# Tuning a nanobody against a TLDc domain-containing protein

The surface this nanobody covers is mostly loops, with a short stretch of strands, and mixes charged, polar and hydrophobic side chains. It belongs to a TLDc domain-containing protein from bdelloid rotifers.

Target sequence: MRGGTLLCADYQMKLNDFYGNARQKWKLIYKGTEDGFSGEDFHRCSDNEGPTMTIIQTKDDNYLFGGYSEISWKRDGYFRRDPAAFLFTLTNAHGIQPTKFFKNSDDTFSVGHTKNSGPYFGGVVQDEKHLCDFRICNNAHILQGSTSDFPTAYIDTTEKGERLFAGEKNFLVEEIEVYKLEDEDKEEAQNEDEETLENKDEDEAENEDEDGSDR

Starting nanobody: EVQLVESGGGLVQPGGSLRLSCAASGFTFSDNDMGWFRQAPGQEREFVAWILSKSGTTYYSDSAKGRFTISRDNAKNTVYLQMNSLKPEDTGVYFCAKLQLSSSTGKYYFSWGQGTQVTVSS

In silico complex, binder last:
Amino acid sequence: MRGGTLLCADYQMKLNDFYGNARQKWKLIYKGTEDGFSGEDFHRCSDNEGPTMTIIQTKDDNYLFGGYSEISWKRDGYFRRDPAAFLFTLTNAHGIQPTKFFKNSDDTFSVGHTKNSGPYFGGVVQDEKHLCDFRICNNAHILQGSTSDFPTAYIDTTEKGERLFAGEKNFLVEEIEVYKLEDEDKEEAQNEDEETLENKDEDEAENEDEDGSDR
Amino acid sequence: EVQLVESGGGLVQPGGSLRLSCAASGFTFSDNDMGWFRQAPGQEREFVAWILSKSGTTYYSDSAKGRFTISRDNAKNTVYLQMNSLKPEDTGVYFCAKLQLSSSTGKYYFSWGQGTQVTVSS
């Protein structure tokens, strides 16, 4: 994973195993200590960048966890389904080895595209409350609004629940890193965007491959 | 009452195949996501495969990918695990599982079958 500081080589290899391609290249697009910890900073750097891998480091204990989103981040206020999304833990308070967590159902949301927070994974709405597998609050390095209600939308194969990722339900964040896929062929196709057939006037281009104004 | 009954386990040589079945009752089968876990002696239970009820999307652990296939038959209320190219490391008790939603907590928990023994040994 090019450009980041959070992951040793072994954990980078593990995340590629979770992704399903041991040789996948990744490029850092957001780092909290460099780009800022506000929700606005996260979205400014990460929105509309395609598939991303998100890594969270907790303050004090330095636990490492995160999630993969195949759909682009946005800040349109919607929750989205993404069957390719997964969560993971690399280090945790329980001594559990690196573990990948899959989606639990077609009916649960994979990510939240909230306007005012950082990365938001999972979610159900119950009695007007938003429960999440985990979410990173605005200014998460100094505000203790980041939380986990795990599990809600992903399978908890460890049965440790909301204390799996950070060791506690509410936590502070030391660092956030977001990576995008690095793919020359994919980037060349996007640079040739709509040249071949794309009439993605993005007022509504979601009918086939989504080159439009959303992502 | 939710009941999950596994069958099809047994003794098989390395490289062999087995097909496990899980007969389900006590819930609307076609609305429920289901899967398989396994537990070797002295080990914690580990994920093997999962299948979503609506899309039919399947997930596999790294150890199962390419060798195992999960499937379901809604007419028979049965989920299957076809296991090919079996290795001694695959030895263990295989459990069928479904998720249930707790109305009081809003969180999912597993319902388990009793398990079926698979032994891969020469």

Every structure and binding outcome here is a computational estimate, and none has been measured. Each step makes one or two swaps in the baseline, the best binder so far. Numbering runs sequentially along each chain rather than following an antibody scheme.

## Step 1: T105→L

In the binder's CDR3, T105 grazes target Q126 and L131. True or false: T105→L changes predicted binding very little.

Result: True, and the baseline stays. Leucine only brushes target L131, probably too lightly to matter.

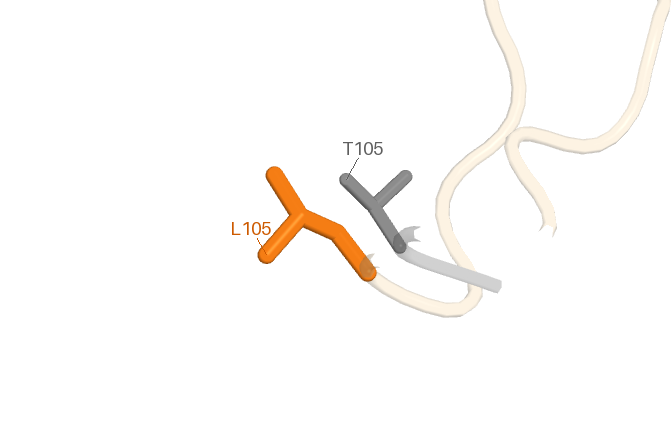
T105→L, old side chain gray and new orange; target residues, blue in other close-ups, are too distant to appear. Throughout, dashed lines are the polar contacts of just the one model drawn; only those that persist from model to model count as bonds in the text.

## Step 2: F110→H

CDR3's F110 rests against target I155. If we make F110→H, do we lose affinity?

Result: Yes, predicted affinity falls sharply. No reliable bound arrangement emerges, so contacts cannot explain the loss.

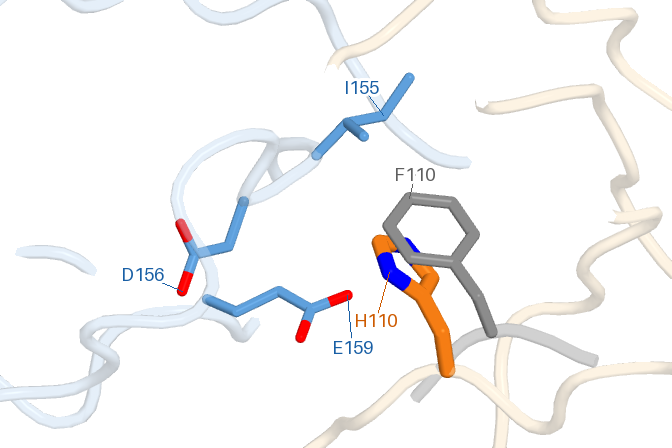
F110→H beside target I155, D156 and E159.

## Step 3: F110→K

The baseline still has F110 against target I155. In which direction does F110→K push binding?

Result: Nowhere; predicted binding stays put, as does the baseline. Lysine hydrogen-bonds to the target's D156 backbone and forms a salt bridge with its E159. These gains may offset lost packing here and at binder Y108.

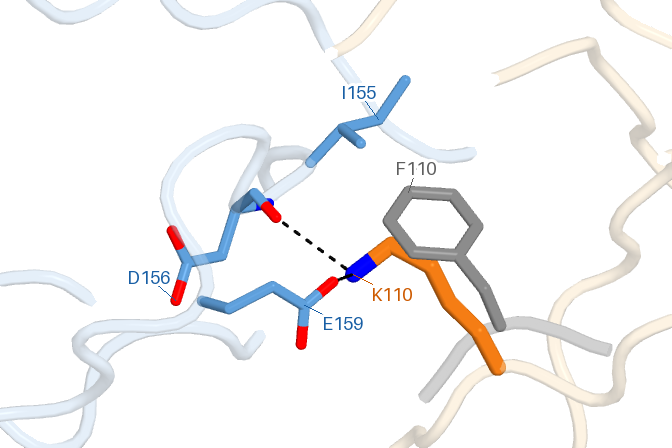
F110→K beside target I155, D156 and E159.

## Step 4: L52→F + L99→K

CDR2's L52 lies against target S105 and D106, and CDR3's L99 against target N104. Is the L52→F + L99→K variant predicted to bind more strongly?

Result: No, it is predicted to bind far more weakly, with no dependable pose. Crowding or an awkward charge could be responsible, but neither swap is isolated.

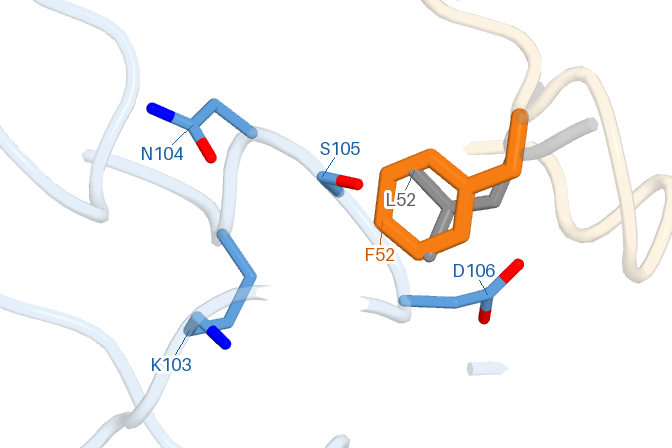
L52→F with target K103 through D106.

## Step 5: S55→Y

CDR2's S55 hydrogen-bonds to target D106 through both backbone and side chain. True or false: S55→Y changes binding very little.

Result: False; predicted binding deteriorates greatly, and the binder's placement becomes uncertain. Tyrosine may be too large to reproduce serine's close bonds.

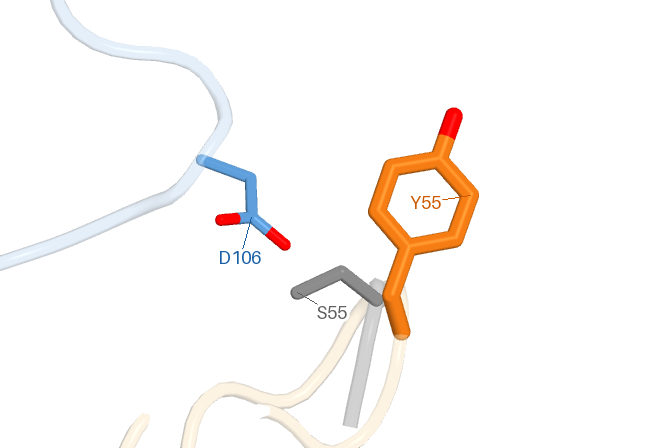
S55→Y beside target D106.

## Step 6: D33→S

CDR1's D33 touches and hydrogen-bonds to target S105, close to the negatively charged target D106. If we make D33→S, do we lose affinity?

Result: No, we gain a great deal of predicted affinity, and this becomes the baseline. Serine hydrogen-bonds to the backbone of target N104. It likely helps by removing repulsion while still offering a polar partner.

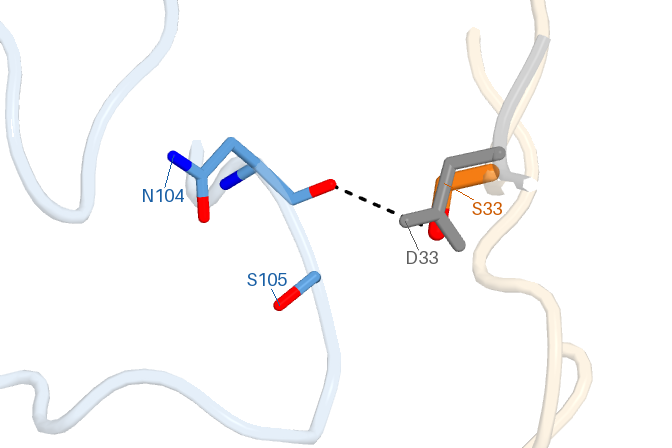
D33→S with target N104 and S105.

## Step 7: S33→E

Binder S33 now bonds to the target's N104 backbone. In which direction does S33→E push binding?

Result: Downward, in the prediction, so serine stays. Glutamate contacts target S105 and puts a negative charge near target D106, as aspartate does, which supports the repulsion explanation.

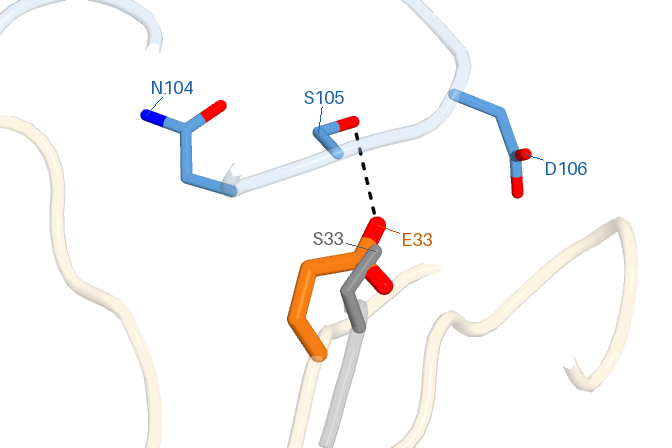
S33→E with target N104, S105 and D106.

## Step 8: L52→I + Y108→A

Binder L52 meets target S105 and D106, while CDR3's Y108 skims target T152. Is the L52→I + Y108→A variant predicted to bind more strongly?

Result: No, modelled binding is much weaker. Isoleucine keeps leucine's partners, and alanine engages target P151 and T152. However, binder K54 and Y59 lose hydrogen bonds to target D106 and P83, respectively. Together the swaps may unsettle CDR2.

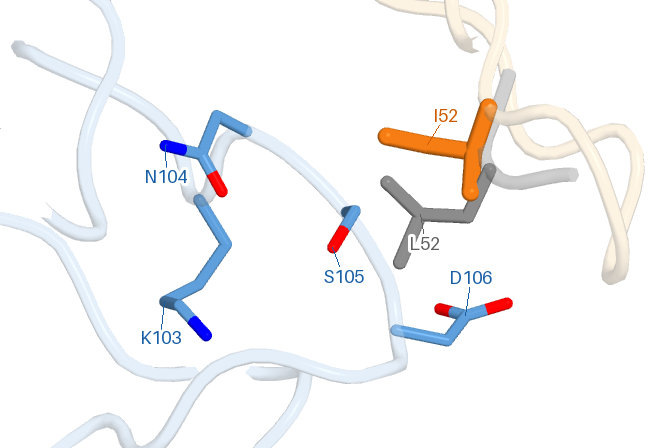
L52→I with target K103 through D106.

## Step 9: Y59→L + L99→F

CDR2's Y59 hydrogen-bonds to the target's P83 backbone and presses against its P83, F102 and K103. Binder L99 lightly touches target N104 and I155. True or false: Y59→L + L99→F changes binding very little.

Result: False; computed binding deteriorates badly, leaving no trustworthy pose. Losing tyrosine's ring and hydroxyl is a plausible cause, though L99→F may contribute.

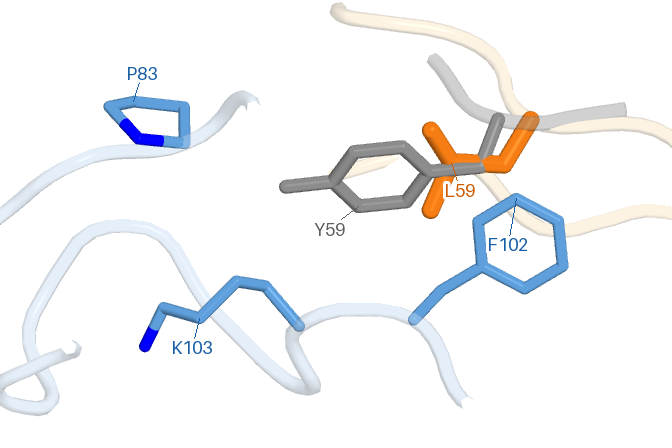
Y59→L with target P83, F102 and K103.

## Step 10: K54→E

CDR2's K54 lies along target D106 and D107, with a backbone hydrogen bond to the first and a salt bridge to the second. If we make K54→E, do we lose affinity?

Result: Yes, predicted affinity falls. The backbone bond survives, but the salt bridge gives way to likely repulsion from both aspartates.

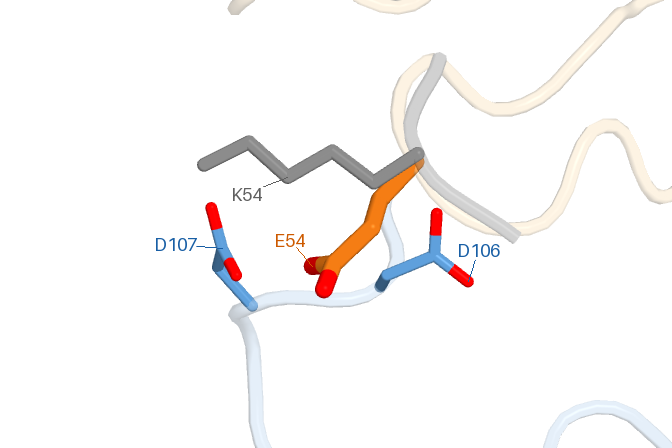
K54→E beside target D106 and D107.

## Step 11: K54→Y

The baseline retains K54 and its salt bridge to target D107. In which direction does K54→Y push binding?

Result: Predicted binding moves downward. Tyrosine keeps the contacts with target D106 but loses target D107. Since a neutral replacement also suffers, the positive charge itself seems useful.

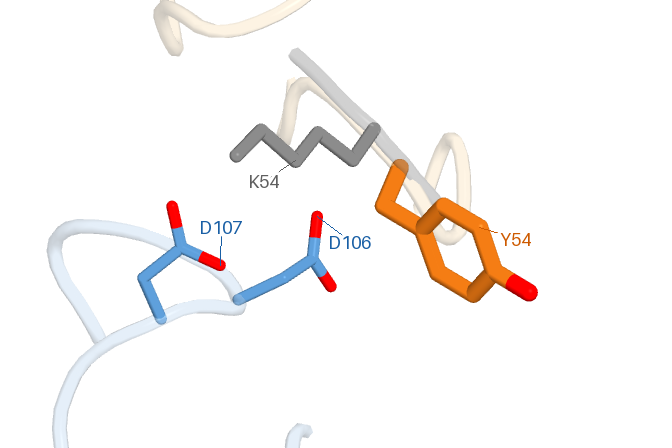
K54→Y beside target D106 and D107.

## Step 12: T57→I + G106→L

CDR2's T57 sits against target P83, and the backbone of CDR3's G106 hydrogen-bonds to target Q126. Is the T57→I + G106→L variant predicted to bind more strongly?

Result: Yes, modelled binding strengthens, and both swaps join the baseline. Isoleucine stays against target P83, while leucine leans on target Q126 in place of the hydrogen bond. Burying more nonpolar surface may help, though neither swap can be credited alone.

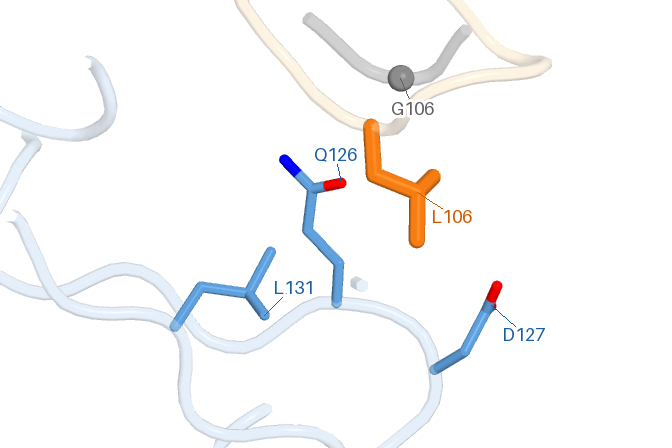
G106→L with target Q126, D127 and L131.

## Step 13: L99→N + F110→W

Binder L99 contacts target N104, and binder F110 contacts target I155. True or false: L99→N + F110→W changes predicted binding very little.

Result: True, so neither is kept. Asparagine finds no lasting partner, and tryptophan stays on target I155. New hydrogen bonds from binder Y108 may balance the lost packing.

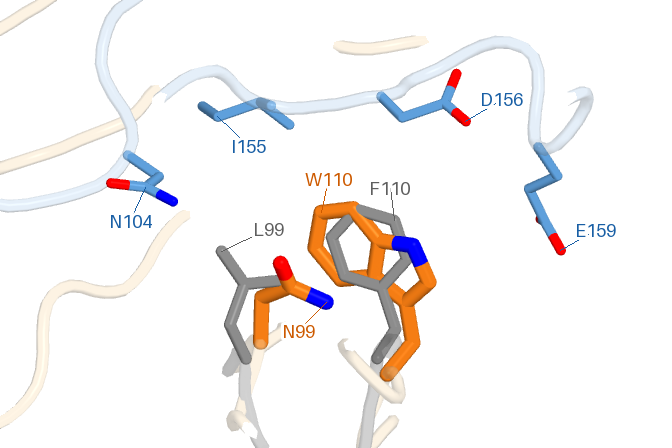
L99→N + F110→W with target N104, I155, D156 and E159.

## Step 14: F110→L

The ring of binder F110 still rests on target I155. If we make F110→L, do we lose affinity?

Result: No, we gain predicted affinity, and leucine enters the baseline. It hardly reaches target I155, but binder Y108 gains packing against target V124 and a backbone hydrogen bond with target P151, which binder Y109 now touches too. Leucine may let its neighbours settle more closely.

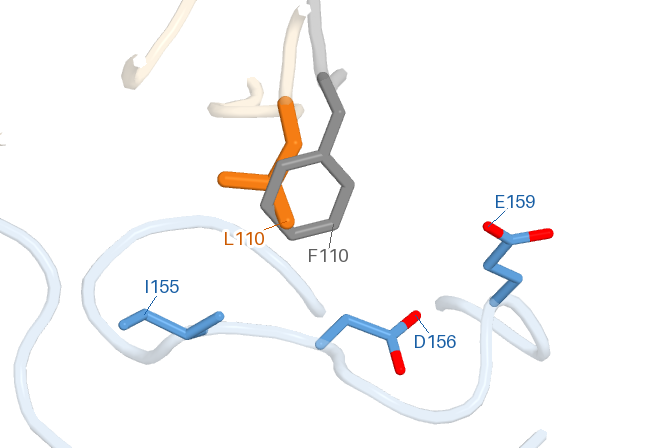
F110→L beside target I155, D156 and E159.

## Step 15: L106→V + L110→D

Binder L106 leans on target Q126, while binder L110 grazes target I155. In which direction does L106→V + L110→D push binding?

Result: Steeply downward, by prediction. The binder shifts: valine lands on target P151 and T152, aspartate has no stable contact, and binder F37 and K107 lose packing. Either the shorter side chain or an added acid near an acidic surface could be responsible.

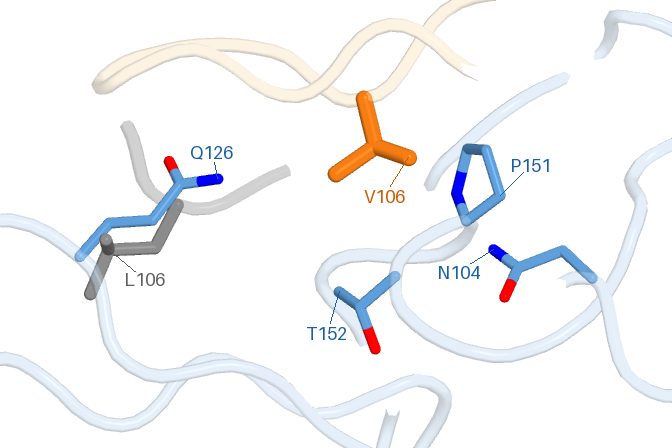
L106→V, with the old binder overlaid on the new pose, near target N104, Q126, P151 and T152.

## Step 16: K107→E

CDR3's K107 lies across target D149 and P151 and forms a salt bridge with target E162. Is the K107→E variant predicted to bind more strongly?

Result: No, it is expected to bind far more weakly. Glutamate makes no lasting contact, and binder Y108 and Y109 lose their links to target P151. The target's acids probably repel this part of the loop.

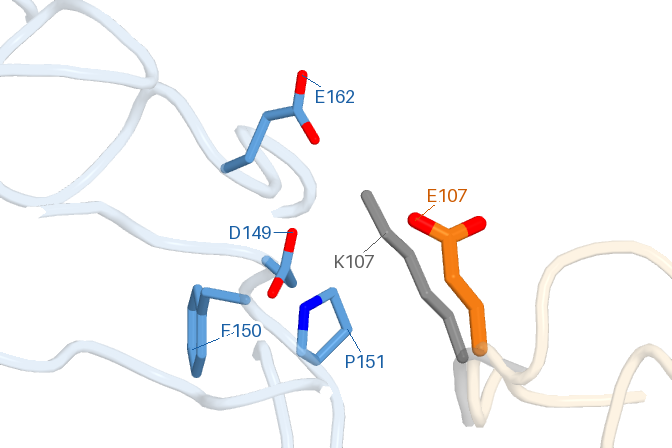
K107→E with target D149, F150, P151 and E162.

## Step 17: Y59→D

Binder Y59 bonds to the target's P83 backbone and covers its F102 and K103. True or false: Y59→D changes binding very little.

Result: False; predicted binding deteriorates severely, despite a new salt bridge between binder D62 and target K14. Aspartate retains only target F102, suggesting that tyrosine's reach and broad ring matter.

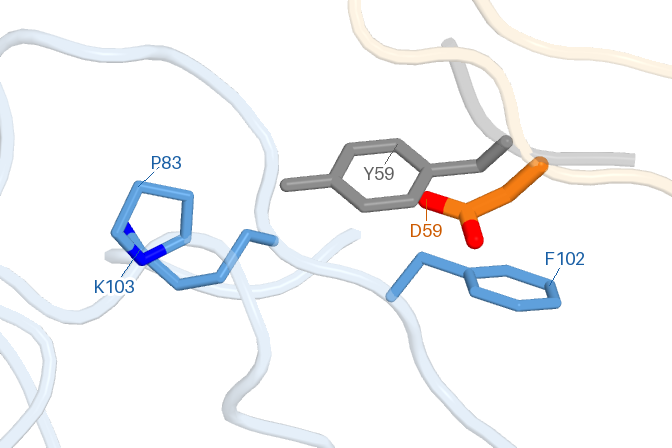
Y59→D with target P83, F102 and K103.

## The best design: D33→S + T57→I + G106→L + F110→L

The design from step 14 is the best overall. It has a confidently modelled interface and is predicted to bind far better than the starting nanobody.

Final sequence: EVQLVESGGGLVQPGGSLRLSCAASGFTFSDNSMGWFRQAPGQEREFVAWILSKSGITYYSDSAKGRFTISRDNAKNTVYLQMNSLKPEDTGVYFCAKLQLSSSTLKYYLSWGQGTQVTVSS

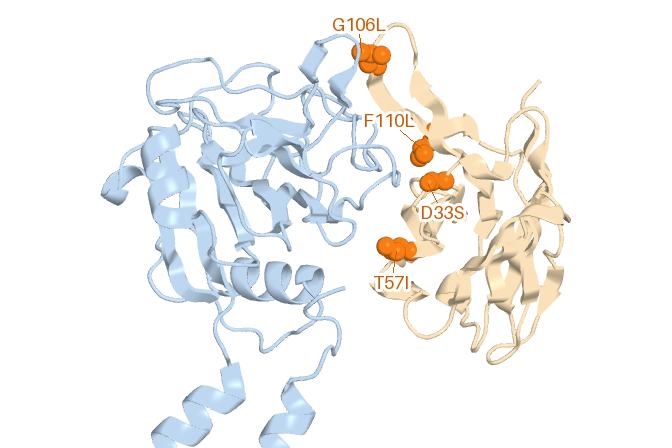
The final complex, with the target pale blue, the binder pale orange and the changed side chains as orange spheres.

## What this target wants

Around the target's N104–D107 loop, the predictions favor small hydrogen-bonding serines at binder positions 33 and 55 and a positive lysine at 54. Nearby, they favor tyrosine at binder position 59, spanning target P83, F102 and K103. Binder L52 seems worth keeping, though it is only changed in pairs. Binder F37, F47 and W50 add aromatic packing but remain untested.

In CDR3, the predictions favor lysine at 107, facing target E162, and leucine at 110, which appears to help its neighbours meet target P151. Hydrophobic I57 in CDR2 and L106 in CDR3 are favored as a pair.

The changes to avoid, by these predictions, are acids at binder positions 33, 54, 59 and 107, a bulky ring at 55, tyrosine at 54 and histidine at 110.